Designing a nanobody against a Capnocytophaga aspartyl protease

The target is an aspartyl protease from Capnocytophaga: MGHTLKKFLIKKKGYVSVSLESIDTLHFILYATVNGKSGRFILDTGASNTCIGENWADYFELIAERSEIRATGAGTDTLKTQTSVGNSLQIGDVIIKKQPLLIFDLSHINRALAEFGAEPVQGIIGADILLKKKAVIDYAQSQLYLQRR

The starting binder is a nanobody, numbered sequentially along its chain: QVQLQESGGGLVQAGGSLRLSCAASGRTFSSYGMGWFRQAPGKEREFVAAINWNGGRTKYVDSVKGRFTISRDNSKNTVYLEMNSLKPEDTAVYYCGATLLSSLVSGHPGFYAYWGQGTQVTVSS

Co-folded model of the target and the binder:
């Protein structure tokens, strides 16, 4: 069944397949390239935006723009978000140009992953990419399919 | 970044019920996985329940299964813990936590970056 789905998506629908690594926390991990540099990413279908860990902003050659995005929080009127625009993101043979990326502190996630013996992740691939590329996730075969165009 | 505030704690007799709320402020509450933890005096913080970003998956520690229900209302930026059939051993300070891993349903506190200040629940005999 998984072989038939892969053949159909690739040959009839113009998809590219990307292998997913499963870890003890049942997260899927994939490798992606940002601005020519490879990294490990958590695939999180519930994450609205793709993000990069702040410790790797220089490694990925991100130009962080400190957007003053004003949001009202309890007791504090301004919350600041670091973003980077104009990036090239590559997943398998799929290249996405001018990809906006959020920059967050992921150190707590990587400390928790280390307790499971997992290698650190450099970011999180979210629904922005998955929707843009009409993604299909085959859990049984641990495959991510992305539309080439 | 999210700020969390628990409420709804108090004193209740064994067998009674209590509903905790965790109100979130800041952006994109619906982008967080949420959890409830508790800590009794002299003991380590214990996982109680977790819920993913849309409420479709939940997890409970065995000692509360069938008695506690975690839920969320993203329109109100709030996660709840409905506690029924309370026992004296449920006495603790209850904390809510939030994780950037929206689909995570985990009892491991290290994944949760943001925490509330806690609310006391006391169950008398």

Nothing here comes from a binding experiment; every structure and outcome is a computed prediction.

Does changing the binder's Arg27 to Leu, Phe111 to Trp and Ala113 to Asn weaken or strengthen binding? In CDR1, Arg27 grazes the target's Arg70. In CDR3, Phe111 rests on the target's helical residues Ile109, Ala112, Leu113 and Phe116, and Ala113 meets its His108.

Result: Predicted binding weakens, and no reliable pose emerges. Trp may be too bulky for that hydrophobic patch, though any of the changes could be responsible.

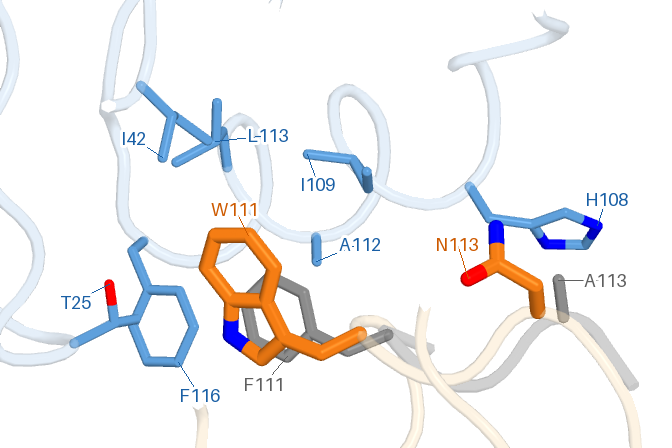
Phe111 to Trp and Ala113 to Asn near the target's His108, Ile109 and Phe116, with old side chains gray, new ones orange and target residues blue. Only one of the repeated predictions is pictured each time, with dashes for its possible hydrogen bonds; some don't hold up in repeat predictions, and the text doesn't count them.

Is binding stronger or weaker with Leu101 to Asp? This CDR3 leucine nestles against the target's Ile42, Ile109 and Ile124.

Result: Much weaker, by prediction, with no dependable pose. Burying a charge among isoleucines probably costs water contacts that nothing replaces.

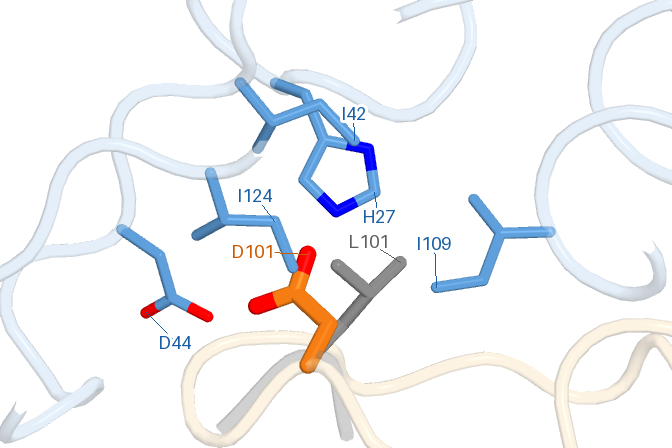
Leu101 to Asp, overlaid on the parent's pose, among the target's Ile42, Ile109 and Ile124.

Do Ser103 to Tyr, His108 to Asp and Gly110 to Ile, all in CDR3, cost any binding? Ser103 hydrogen-bonds to the target's Asp44 and Gly46. The binder's His108 lies against the target's Ala112 and Phe116 and hydrogen-bonds to its Glu115, while Gly110 skims the same helix.

Result: Yes, the predicted loss is large, and the pose is uncertain. Tyr may crowd the serine's site, and the new Asp could repel the target's Glu115.

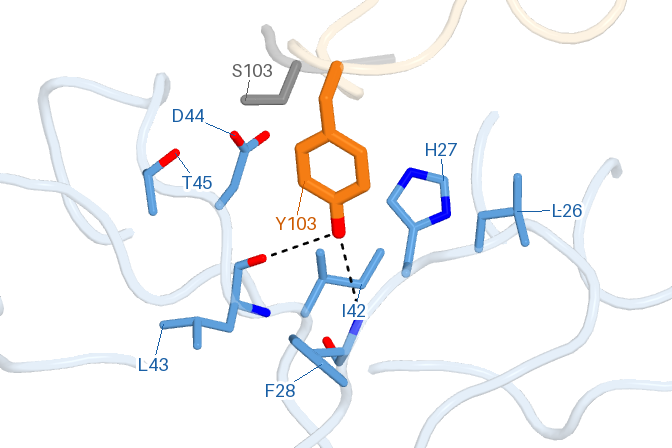
Ser103 to Tyr beside the target's Leu43, Asp44 and Thr45.

Is Trp53 to Val with Gly110 to Gln an improvement? Trp53, in CDR2, covers the target's Gly46, and Gly110 brushes its His108 and Ala112.

Result: No, a predicted regression, without a trustworthy pose. Val may be too short to cover the target's glycine, or CDR3 may need the flexibility of its own.

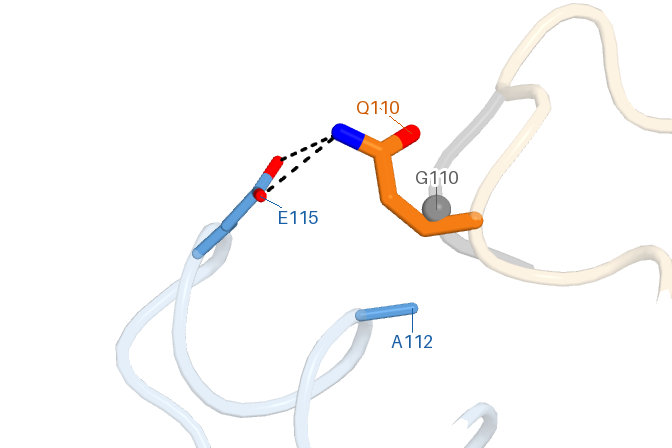
Gly110 to Gln near the target's Ala112 and Glu115.

Do Leu100 to Ile, His108 to Asn and Gly110 to Glu weaken or strengthen binding? Leu100, in CDR3, makes only glancing contacts, including the target's Phe104 and Leu106. The other two face the helix carrying the target's Ala112.

Result: They weaken it in the prediction. Ile100 settles against the target's Phe104, Ile109 and Ile124, and Glu110 forms a salt bridge with its Arg111. However, Asn108 loses the histidine's packing and hydrogen bond, and the binder's Phe111 leaves the target's Leu113. These losses seem to outweigh the gains.

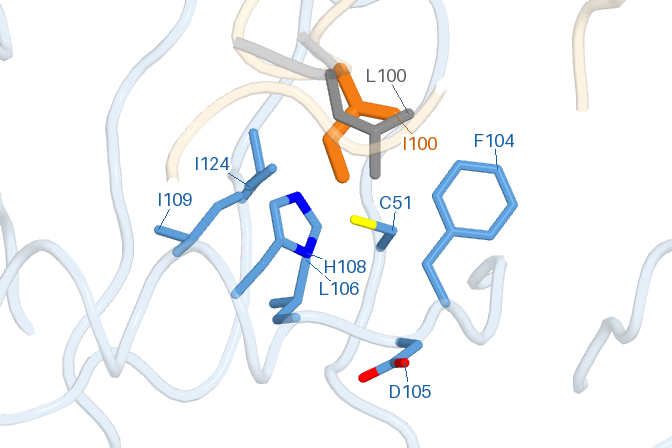
Leu100 to Ile near the target's Phe104, Ile109 and Ile124.

Is binding stronger or weaker with Leu100 to Lys and Leu104 to Thr? Leu100 sits loosely by the target's Phe104, and Leu104, also in CDR3, leans on its His27.

Result: Far weaker, as computed, with no convincing pose. Lys would put a charge in largely hydrophobic surroundings, and Thr offers less surface for packing.

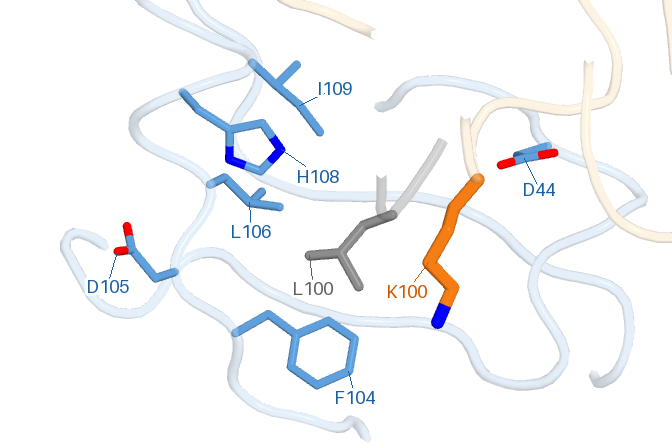
Leu100 to Lys near the target's Asp44, Phe104 and Leu106.

Is there a cost to Leu101 to His, Ser103 to Glu and Phe111 to Ile? The original residues contact the target's isoleucine cluster, Asp44 and helical patch, respectively.

Result: Yes, a heavy predicted cost, and the binder finds no clear placement. Glu could repel the target's Asp44, while the other changes may spoil hydrophobic packing.

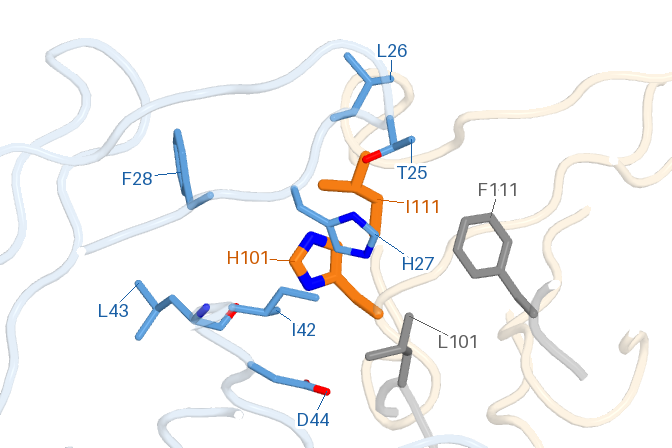
Leu101 to His and Phe111 to Ile, with the target's His27, Ile42 and Asp44.

Does Leu100 to Ile alone improve binding? The leucine lies at the fringe of the target's Asp44, Phe104 and Leu106.

Result: Yes, a predicted improvement, and this candidate becomes the parent. Ile100 presses against the target's Ile109, and the binder's Phe111 gains contact with the target's His27. The branched side chain apparently fits better here, suggesting that the changes at 108 and 110 caused the earlier setback with Ile100.

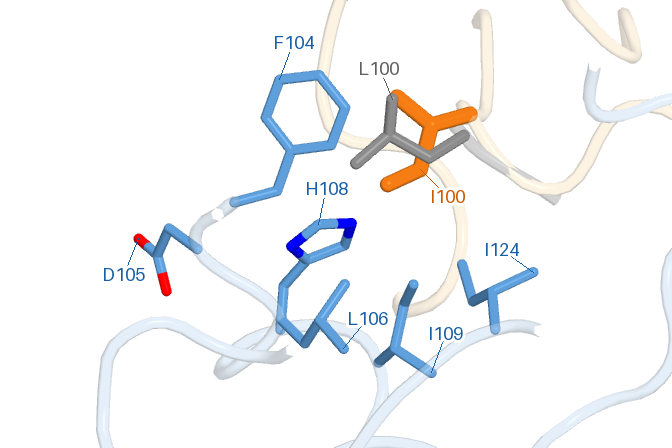
Leu100 to Ile beside the target's Phe104, Leu106 and Ile109.

Do Trp53 to Phe, Leu104 to Tyr and Ala113 to Asp weaken or strengthen binding? The old residues touch the target's Gly46, His27 and His108, respectively.

Result: Modelled binding strengthens, and all three changes carry forward. Phe53 still covers the target's Gly46, and Asp113 hydrogen-bonds to its His108. Tyr104 reaches the target's Leu26, His27, Ile42, Leu43 and Asp44 and hydrogen-bonds to the backbone of Phe28 and Leu43. The binder's Ser102 gains a hydrogen bond to the target's Ala47 as Ser103 loses one to Gly46. Tyrosine's ring and hydroxyl offer a plausible explanation, but that change is not tested alone.

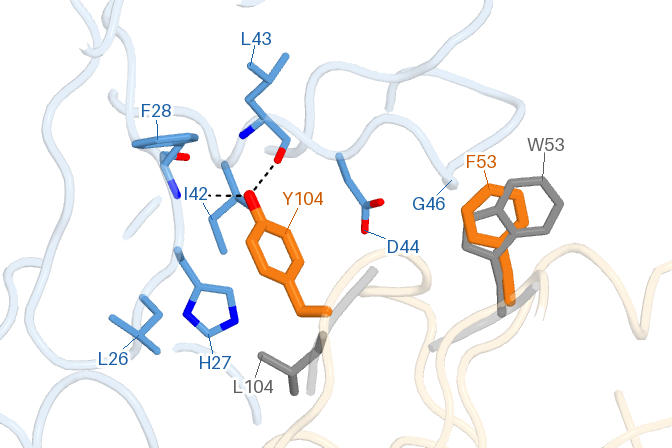
Leu104 to Tyr and Trp53 to Phe, with the target's His27, Phe28, Leu43 and Gly46.

Is binding stronger or weaker with Arg27 to His and Tyr32 to Asn? Neither CDR1 residue holds a steady contact in this parent.

Result: Neither; predicted binding is about equal, and the parent stays. The new residues only skim the target, around Thr72, Gly75 and Asp77. The binder's Ser102 loses hydrogen bonds to the target's Gly46 and Ala47, with little apparent effect.

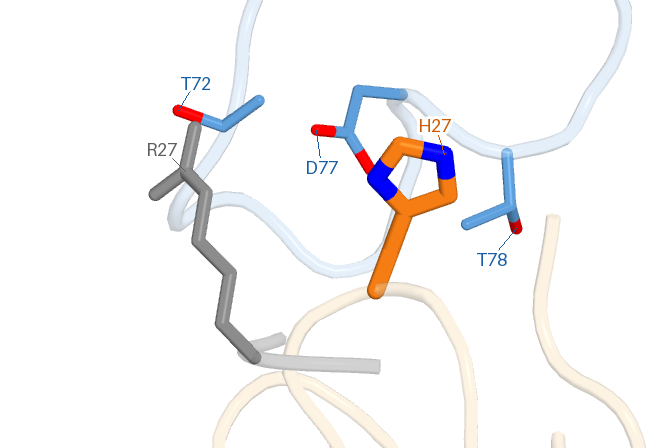
Arg27 to His, with the parent overlaid on the new pose, near the target's Thr72 and Asp77.

Do Phe53 to Thr, Ile100 to Asn and Phe111 to Ser cost any binding? Phe53 covers the target's Gly46, Ile100 meets its Phe104, Ile109 and Ile124, and Phe111 spans from its Thr25 and His27 to the helical patch.

Result: Yes, predicted binding falls sharply, leaving no credible pose. Small polar side chains probably cannot replace so much hydrophobic contact.

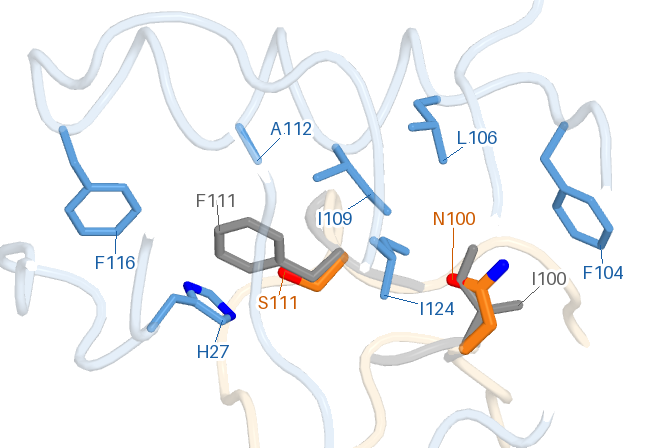
Phe111 to Ser and Ile100 to Asn, overlaid on the parent's pose, near the target's Phe104, Ile109 and Phe116.

Are Tyr104 to Arg, Gly110 to Gln and Asp113 to Arg an improvement? Tyr104 lies among the target's His27, Ile42 and Leu43, Gly110 edges its helix, and Asp113 hydrogen-bonds to its His108.

Result: No, a large predicted regression, with the pose unresolved. A flexible, charged Arg may be a poor substitute for the tyrosine ring, though the other changes could contribute.

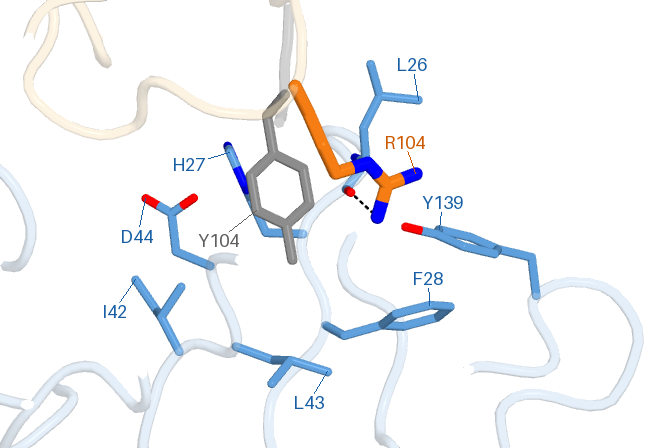
Tyr104 to Arg among the target's His27, Phe28, Ile42 and Leu43.

Do Ile100 to Leu and Tyr114 to Pro weaken or strengthen binding? Ile100 contacts the target's Phe104, Ile109 and Ile124, while Tyr114, at the end of CDR3, has no lasting contact.

Result: They strengthen predicted binding, giving a new parent. The contacts do not explain why: Leu100 keeps only the target's Phe104, Pro114 makes no steady contact, and Asp113 loses its hydrogen bond. Proline might stiffen the loop helpfully, but it is not tested alone.

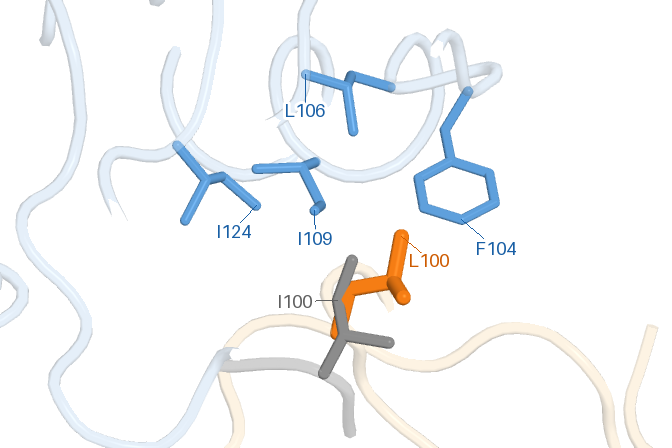
Ile100 to Leu near the target's Phe104, Ile109 and Ile124.

Is binding stronger or weaker with Ser103 to Ala? The serine hydrogen-bonds to the target's Asp44 through both backbone and side chain.

Result: Neither; computed binding is about level, so Ser stays. Ala103 keeps the backbone bond and touches the target's Thr45, while the binder's Ser102 adds a bond to Asp44. The hydroxyl at 103 appears dispensable, perhaps because its neighbor compensates.

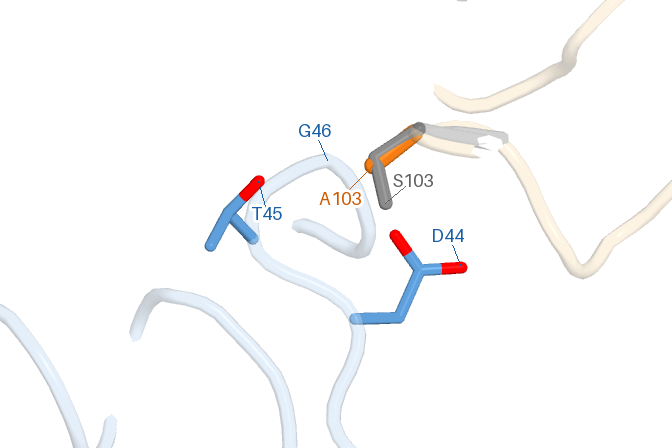
Ser103 to Ala beside the target's Asp44, Thr45 and Gly46.

Is any binding lost with Leu101 to Phe and Ser103 to Asn? Leu101 fits against the target's His27, Ile42, Ile109 and Ile124, and Ser103 bonds to its Asp44.

Result: Yes, a great deal, according to the prediction. Phe101 keeps the same partners, and Asn103 keeps the backbone bond while its side chain bonds to the target's Thr45 instead. Nearby, the binder's Ser102, Tyr104 and Phe111 lose the target's Ala47, Leu43 and Thr25, respectively. The added bulk may push the loop out of position.

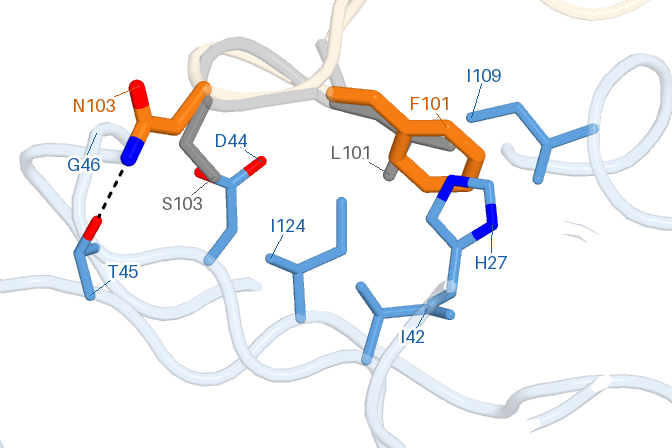
Leu101 to Phe and Ser103 to Asn, with the target's Ile42, Asp44, Thr45 and Ile109.

Does Arg27 to Ser with Asp113 to Pro improve binding? In this parent, Arg27 lies along the target's Ala71 and Thr72, and Asp113 rests against its His108.

Result: No, a predicted regression, so the parent stands. Pro113 still meets the target's His108, adding a backbone hydrogen bond, and the binder's Gln1 reaches the target's Leu79. But Ser27 holds no contact, and Phe111 loses the target's Thr25. The lost packing may be the cause.

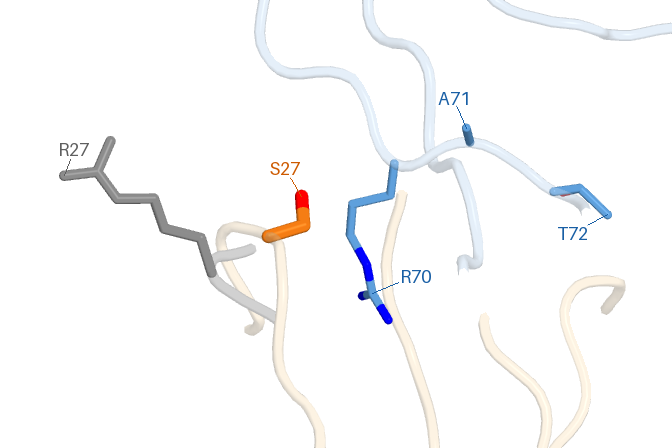
Arg27 to Ser near the target's Arg70, Ala71 and Thr72.

The best design carries Trp53 to Phe, Leu104 to Tyr, Ala113 to Asp and Tyr114 to Pro, with position 100 back at Leu. It is predicted to bind far better than the start, with a confidently modelled interface.

Its sequence is: QVQLQESGGGLVQAGGSLRLSCAASGRTFSSYGMGWFRQAPGKEREFVAAINFNGGRTKYVDSVKGRFTISRDNSKNTVYLEMNSLKPEDTAVYYCGATLLSSYVSGHPGFYDPWGQGTQVTVSS

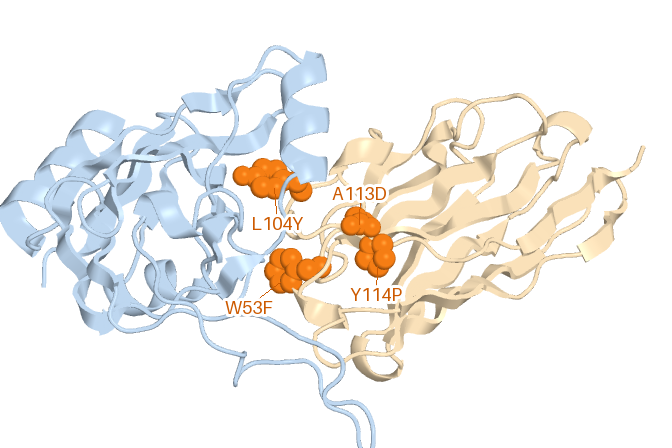
The final complex, with the target pale blue, the binder pale orange and side chains that differ from the start as orange spheres.

The predictions favor a binder whose CDR3 fills the target's hydrophobic surface while hydrogen-bonding around its Asp44. That means Leu at binder position 101 against the target's isoleucines, Leu or Ile at 100, and Phe at 111 and His at 108 against its helix. Ser102 and a small residue at 103, Ser or Ala, suit the target's Asp44 loop, and Tyr104 combines packing with bonds to the target's backbone. Outside this core, the favored design has an aromatic ring at 53 over the target's Gly46, along with Arg27, Asp113 and Pro114, though none is tested alone.

The clearest thing to avoid is an acidic residue at 101. With less certainty, since the changes come in groups, the predictions also disfavor polar residues at 100 or 111, extra bulk at 101 or 103, and replacing His108 or Gly110.